Engineer: The target is a protein-tyrosine phosphatase from Bacillales: MKHVLFVCTGNTCRSPLAEALLLHKNEEEIEVRSAGVYAADGVPPSVETLEVLKEKNISYQETSNLLTKEMIDWADIVLTMTVSHKQAAAAMYPYAADRIYTLHEFALDDKGRDIMDPIGADTDVYRQTAAEIERLMDHAIPKIKSL

The starting design is a 77-residue minibinder: GKKSKIKKIKEKLKKIIVKYKSKFHYKLKKEIWADRALLRKVKGTKEGKKVKKRIKILRSMMDEAEEIFVKLILLLA

This is the structural model for those sequences.
């Protein structure tokens, strides 16, 4: 059983998409959570995030969580949406730095690439973000299972 | 020791930075979500153009704040 933690800023746009999409793949060996480096607790995902998930017939009923030490300790791997998220999480939890990667870095060895925040844009931009995350997951899943 | 005191101060400052950044980020997010909801009602009008401009400004503020707060956290690493 591998524990995956997705991290973005507020845990309402990108990391809920990542969590929901990975759970939907129904990988028996993988458990998934998400959090935000700078999140308020208990905030529902953006309307656009929920619209994209509904289009994919994915049910998602979680609310936002601030990143905690307990979550970092639970995770076998921490996958951030951006380099800035990686840097902030590693600075806050330096003992875990060797388990913290951006999703692009982990999946494709692309250390400088971010998953851009779709906030403020229409649902089409959120669909593109979801597609980018899905493509990265196809490369990341075998690497997660081999941890 | 002097190093232990500095470590404790850095940890306290990191928590303060996270708290204020989280509040600021959520405040900007609420403004953007309200403007997205409004834009759905006024799309294609003069008011809709003003709402789009405001969303762009708020997004720019979020991006700039992200850069600033990352630099602050790294100074405490």
């Amino acid at each position: 059983m591998k524990h995956v933690l997705f991290v973005c800023t507020g845990n309402t746009c990108r990391s809920p998409l990542a969590e929901a999409l990975l759970l939907h793949k129904n990988e028996e060996e993988i458990e998934v959570r998400s959090a935000g480096v700078y999140a308020a607790d208990g905030v529902p995902p953006s309307v656009e995030t929920l619209e994209v998930l509904k289009e994919k017939n994915i049910s998602y009923q979680e609310t936002s969580n601030l990143l905690t030490k307990e979550m970092i300790d639970w995770a076998d791997i921490v996958l951030t949406m951006t380099v800035s998220h990686k840097q902030a999480a590693a600075a806050m939890y330096p003992y875990a730095a060797d388990r913290i990667y951006t999703l692009h870095e982990f999946a494709l060895d692309d250390k400088g690439r971010d998953i851009m925040d779709p906030i403020g844009a229409d649902t089409d931009v959120y669909r593109q973000t979801a597609a980018e995350i899905e493509r990265l997951m196809d490369h990341a899943i075998p690497k997660i299972k081999s941890l | 020791g002097k190093k232990s005191k500095i470590k404790k101060i850095k940890e306290k400052l990191k928590k303060i930075i996270v708290k204020y950044k989280s509040k600021f980020h959520y405040k900007l997010k609420k403004e953007i979500w309200a403007d997205r909801a409004l834009l759905r009602k006024v799309k294609g009008t003069k008011e809709g153009k003003k709402v789009k401009k405001r969303i762009k400004i708020l997004r720019s503020m979020m991006d700039e704040a992200e850069e600033i707060f990352v630099k602050l956290i790294l100074l405490l690493a």

Where does it sit?

Analyst: Its two helices lie across target loops carrying Thr9, Thr12, Tyr38 and Asp117 through Asp122, and reach the target's helices at Glu48 and around Ser84 to Ala91. Every structure and outcome here reflects a computed view of the interface, not a laboratory measurement.

Engineer: Does the binder mutation Leu74Ile bring about stronger binding than the starting design's?

Analyst: Yes, stronger binding is predicted, and Ile74 is carried forward. Either side chain rests against the target's Gln87 from helix 2. Elsewhere, binder Ala77 now meets target Ala91, and binder Arg40 gains a salt bridge to target Glu51. Branching closer to the backbone may let the binder settle differently.

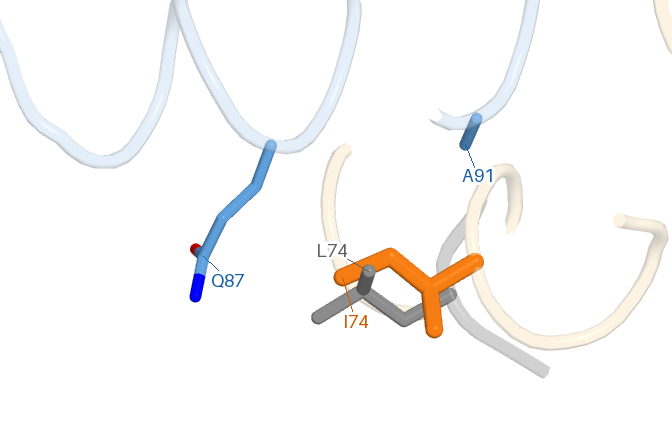
Leu74Ile is shown with the old side chain in gray, the new one in orange, and target residues Gln87 and Ala91 in blue. Dashes in these pictures mark polar contacts in a single prediction; a bond that most other predictions lack is treated as absent in the text.

Engineer: Does Glu66Pro improve complementarity with the target?

Analyst: No, modelled binding is far worse, so Glu66 stays. From helix 2, the glutamate hydrogen-bonds to the target's Thr9 and His85. With proline, the binder cannot be placed reliably. Proline lacks that polar group and probably distorts the helix too.

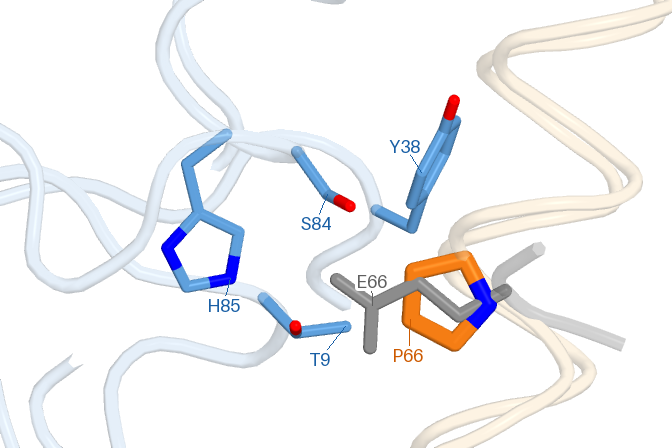
Glu66Pro is overlaid on the earlier pose beside target Thr9, Tyr38, Ser84 and His85.

Engineer: Evaluate the effect of Arg59Glu on affinity.

Analyst: Predicted affinity falls steeply, and the mutation is dropped. Arg59, on helix 2, lies against the target's Asp117 and Ile119 and hydrogen-bonds to their backbone. The variant has no dependable binding position, plausibly because its negative charge repels Asp117.

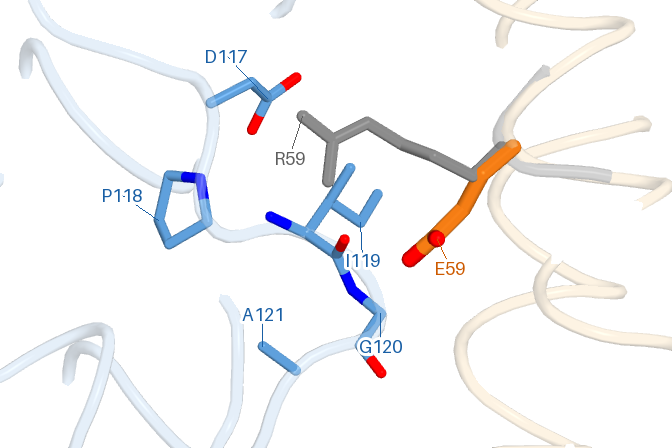
Arg59Glu is overlaid on the earlier pose beside target residues Asp117 through Ala121.

Engineer: Does Val70Thr give stronger binding than the best design so far?

Analyst: Yes, much stronger binding is predicted, and Thr70 is kept. Valine on helix 2 only grazes the target's Tyr38, Ser84, Gln87 and Ala88. Threonine hydrogen-bonds to Tyr38 and sits against Ala88, while binder Lys14 gains contact with target Met92, and binder Glu66 with Tyr38. The likely advantage is a polar partner for the tyrosine without added bulk.

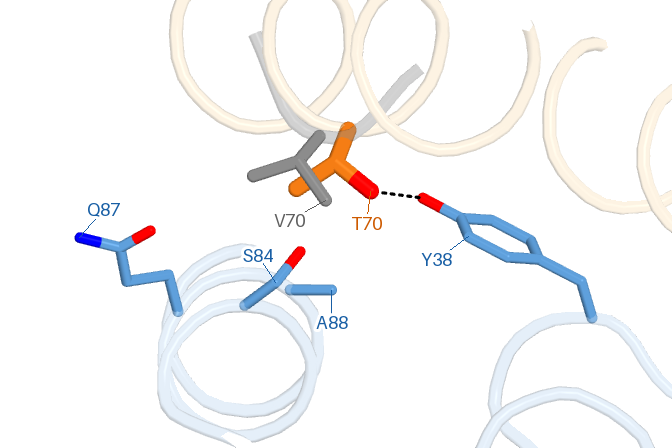
Val70Thr is shown with target Tyr38, Ser84, Gln87 and Ala88.

Engineer: Does Ile73His improve the fit at the interface?

Analyst: No, computed binding worsens greatly, so Ile73 stays on helix 2. Isoleucine touches the target's Met92. Histidine keeps that contact and both touches and hydrogen-bonds to target Tyr38, but binder Lys14, Val18 and Ser22 lose their packing against target Met92, Tyr38 and Ala39, respectively. The polar ring seems to gain its bond at the expense of helix 1.

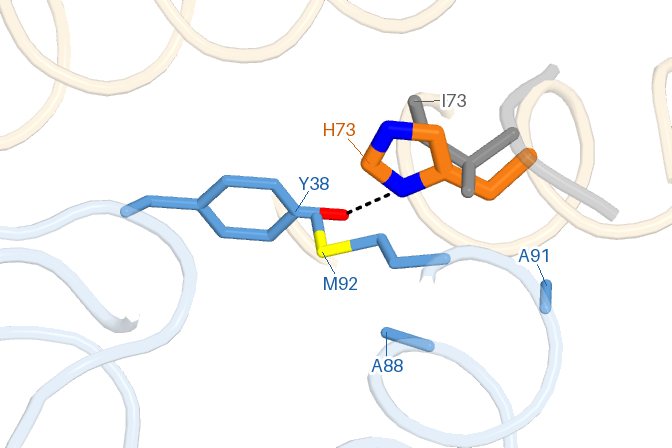
Ile73His is shown with target Tyr38, Ala88, Ala91 and Met92.

Engineer: How does Glu66Tyr affect affinity?

Analyst: Affinity is predicted to decrease, so the mutation is set aside. Tyrosine contacts the target's Thr9, Tyr38, Ser84 and His85, with hydrogen bonds to Ser84 and to the backbone of Ser84 and His85. Glutamate's original bonds to Thr9 and His85 are gone, and the new ones apparently do not make up for the carboxylate.

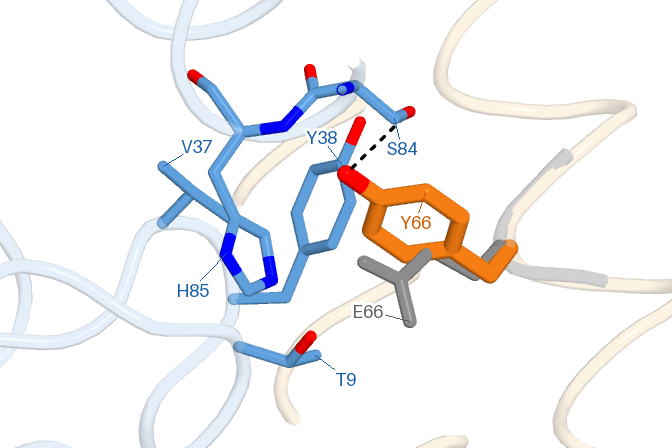
Glu66Tyr is shown with target Thr9, Val37, Tyr38, Ser84 and His85.

Engineer: Does Lys14Met strengthen binding?

Analyst: No, predicted binding roughly matches the best design so far, which keeps Lys14. Methionine at this helix 1 position preserves contact with the target's Met92 but gives up the hydrogen bond to its Ala91 backbone. That suggests the bond contributes little.

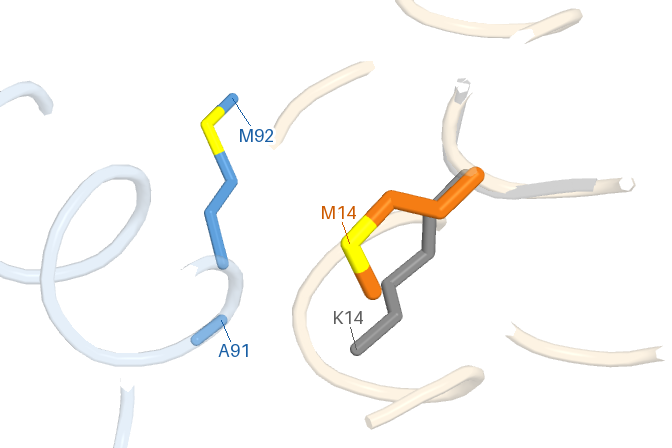
Lys14Met is shown with target Ala91 and Met92.

Engineer: Does Glu66Val make the surfaces more complementary?

Analyst: No, modelled binding is much worse, and glutamate stays. Valine only brushes the target's Thr9, Tyr38 and Ser84, and the hydrogen bonds to Thr9 and His85 disappear. It appears too short and too nonpolar for this spot.

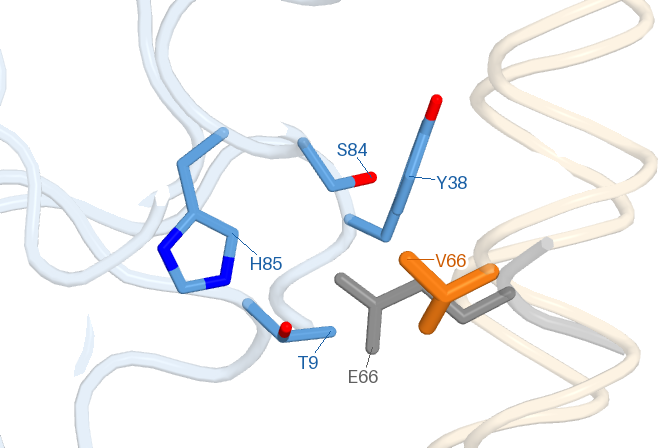
Glu66Val is shown with target Thr9, Tyr38, Ser84 and His85.

Engineer: Evaluate what Phe69Ser does to affinity.

Analyst: Computed affinity drops sharply, so Phe69 remains on helix 2. Phenylalanine hardly reaches the target's Tyr38, whereas serine lies against it. Binder Ser22 gains a hydrogen bond to the Tyr38 backbone and binder Ile73 meets target Ala91, while binder Ile74 leaves target Gln87. These contacts do not explain so large a loss. The ring might support the binder's own fold.

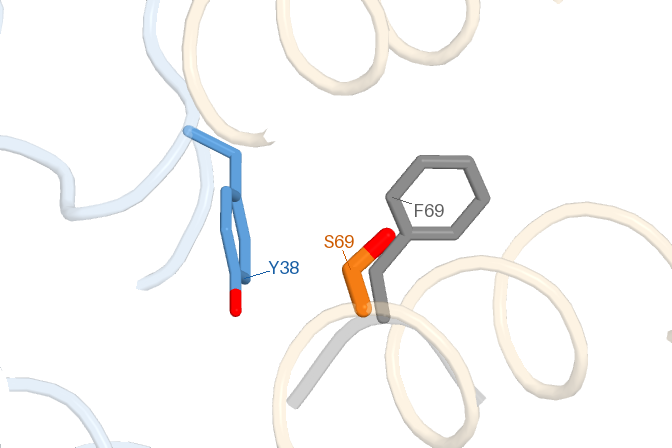
Phe69Ser is shown with target Tyr38.

Engineer: Does Glu66Leu bring about tighter binding?

Analyst: No, far weaker binding is expected, and it is not kept. Leucine retains contact with the target's Tyr38 but loses Thr9 and His85. Tyrosine, which still makes hydrogen bonds here, costs less than leucine, valine or proline, so polar bonding seems to be what this position needs.

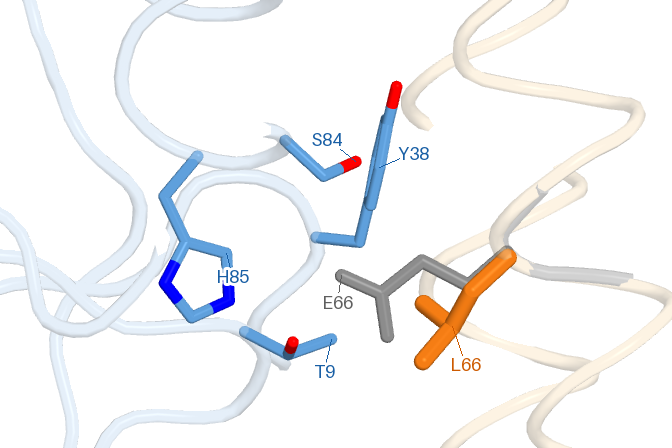
Glu66Leu is shown with target Thr9, Tyr38, Ser84 and His85.

Engineer: Does Tyr26Trp improve complementarity?

Analyst: No, predicted binding is essentially unchanged, and Tyr26 stays. Either ring reaches from helix 1 to the target's Ala40 and Val43, though with tryptophan, binder Ser22 loses its packing against target Ala39. The patch seems to accept a larger aromatic without rewarding it.

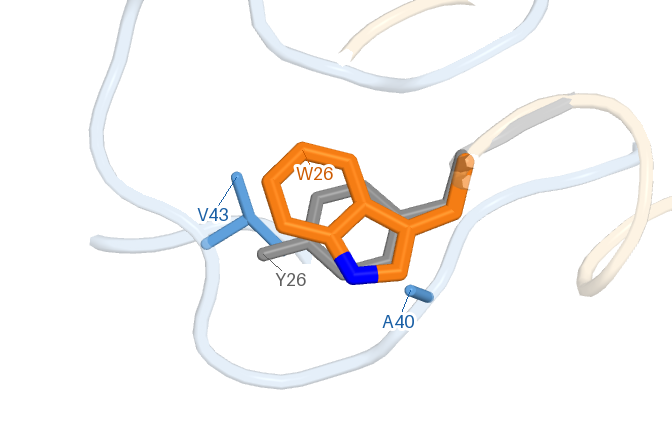
Tyr26Trp is shown with target Ala40 and Val43.

Engineer: What is the effect of Ile32Tyr on affinity?

Analyst: A large decrease is predicted, so Ile32 is retained. Isoleucine on helix 1 makes a hydrophobic contact with the target's Ile119, while the tyrosine variant yields no trustworthy arrangement of the complex. Its long, rigid ring may not fit against that loop.

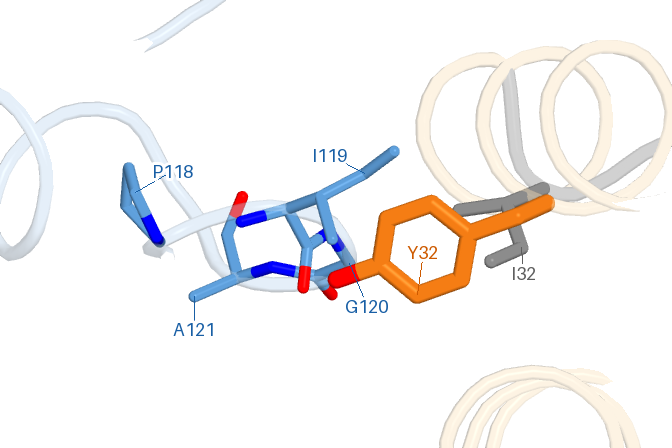
Ile32Tyr is overlaid on the earlier pose beside target residues Pro118 through Ala121.

Engineer: Does Ile55Phe bind more strongly than the best design so far?

Analyst: No, modelled binding weakens, and Ile55 stays. Both side chains reach the target's Gly120 from helix 2. With phenylalanine, however, binder Arg36 loses contact with Gly120, and binder Glu66 loses its hydrogen bond to target His85. Glycine offers only backbone to lean on, so extra bulk may nudge the binder outward.

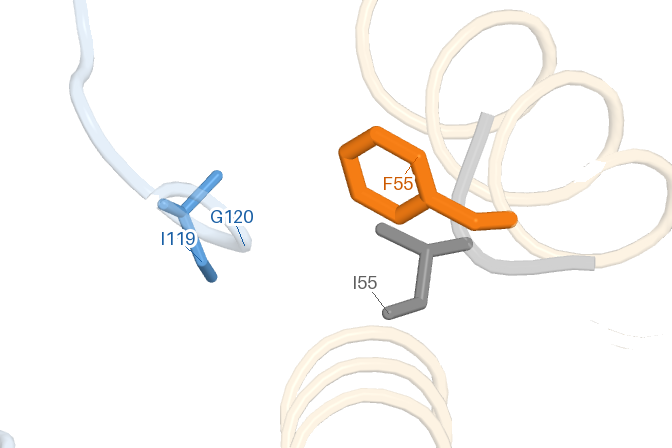
Ile55Phe is shown with target Ile119 and Gly120.

Engineer: Does Arg36Leu give a better match to the target's surface?

Analyst: No, computed binding is far poorer, so Arg36 is kept. This helix 1 arginine forms a salt bridge with the target's Glu48 and lies along its Gly120 and Asp122. With leucine, the binder's placement is uncertain. A short, neutral side chain presumably cannot serve this acidic patch.

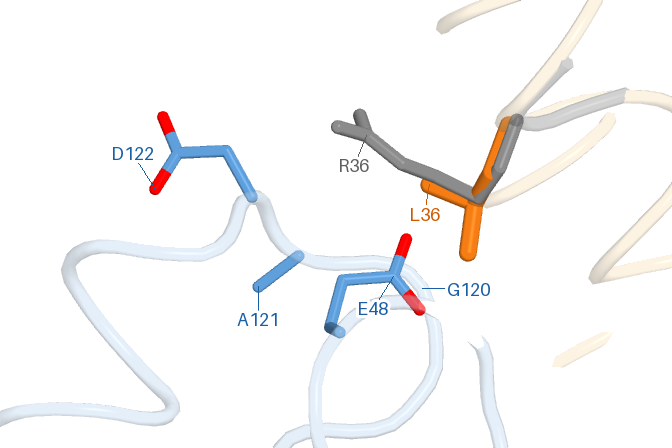
Arg36Leu is overlaid on the earlier pose beside target Glu48, Gly120, Ala121 and Asp122.

Engineer: Evaluate the effect of Lys21Met on affinity.

Analyst: Predicted affinity increases, and Met21 joins the best design so far. Both residues lean on the target's Tyr38 from helix 1. Binder Ser22 leaves target Ala39, shifting its hydrogen bond from that residue's backbone to the backbone of Tyr38, and binder Lys14 loses contact with target Met92. Uncharged, flexible methionine is plausibly a better cover for the aromatic ring.

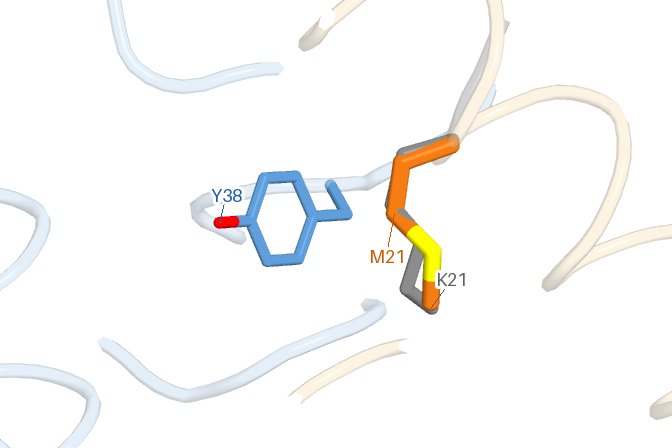
Lys21Met is shown with target Tyr38.

Engineer: Does Ile32Leu bring about stronger binding?

Analyst: No, expected binding is about the same, so Ile32 stays. Leucine keeps the target's Ile119 and adds Gly120, while binder Lys29 loses its packing against target Thr12, and binder Met62 against Ile119. Taken with the tyrosine round, this suggests the position suits a medium-sized aliphatic side chain.

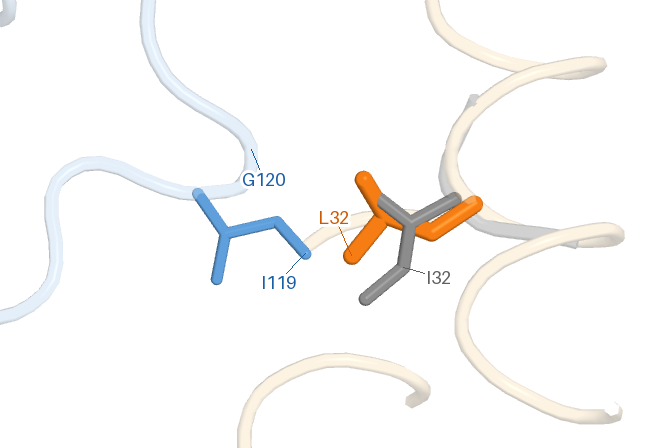
Ile32Leu is shown with target Ile119 and Gly120.

Engineer: Does Arg59Lys improve complementarity at the interface?

Analyst: No, predicted binding is about level, and Arg59 remains. Lysine still touches the target's Ile119 but loses the Asp117 contact and the backbone hydrogen bonds. Since lysine is tolerated and glutamate is not, charge probably matters more here than those bonds.

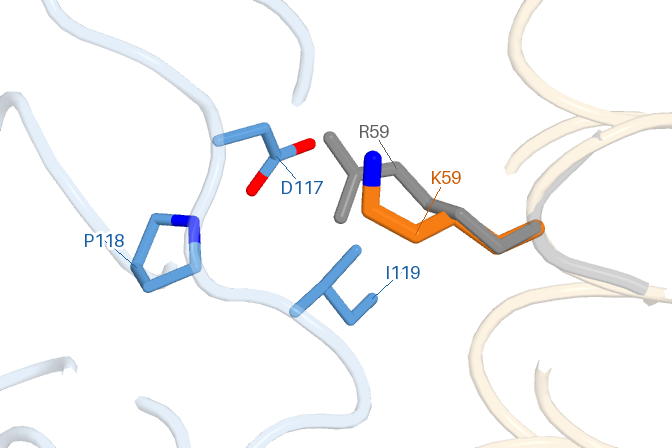
Arg59Lys is shown with target Asp117, Pro118 and Ile119.

Engineer: Which design is best overall?

Analyst: The one carrying Lys21Met, Val70Thr and Leu74Ile. It is predicted to bind far better than the start, and its interface is modelled with confidence. Its sequence is: GKKSKIKKIKEKLKKIIVKYMSKFHYKLKKEIWADRALLRKVKGTKEGKKVKKRIKILRSMMDEAEEIFTKLIILLA

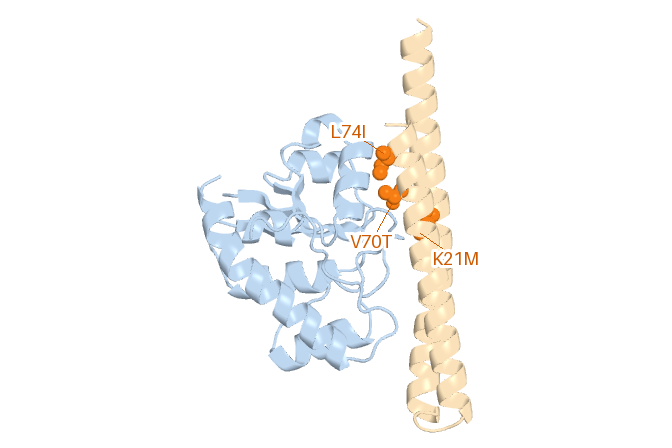
The final complex is shown with the target in pale blue, the binder in pale orange, and the side chains changed by Lys21Met, Val70Thr and Leu74Ile as orange spheres.

Engineer: What does this target want from a binder?

Analyst: The predictions favor surrounding the target's Tyr38 with nonpolar side chains, the binder's Val18, Met21 and Ile73, and with small hydrogen-bonding ones, Ser22 and Thr70. Nearby, they favor glutamate at binder position 66, facing target Thr9 and His85, and isoleucine over leucine at 74.

At the target's Ile119 and Gly120, they favor medium-sized aliphatic residues: isoleucine or leucine at binder position 32 and isoleucine at 55. The target's acidic residues are best met by positive charge, with binder Arg36 facing Glu48, and arginine or lysine at 59 near Asp117. The binder's His25, Lys29, Trp33 and Arg40 also line the modelled interface, but no round tests them. There is some latitude at binder positions 14 and 26, which accept methionine and tryptophan, respectively.

On the binder, the predictions argue against aromatic bulk at 32 or 55, histidine at 73, negative charge at 59, leucine at 36, and proline or aliphatic residues at 66. They also favor keeping Phe69 despite its slight contact with the target. A new hydrogen bond is worth judging by what happens across the whole interface, since binder Thr70 and His73 each gain one to the same target tyrosine with opposite predicted results.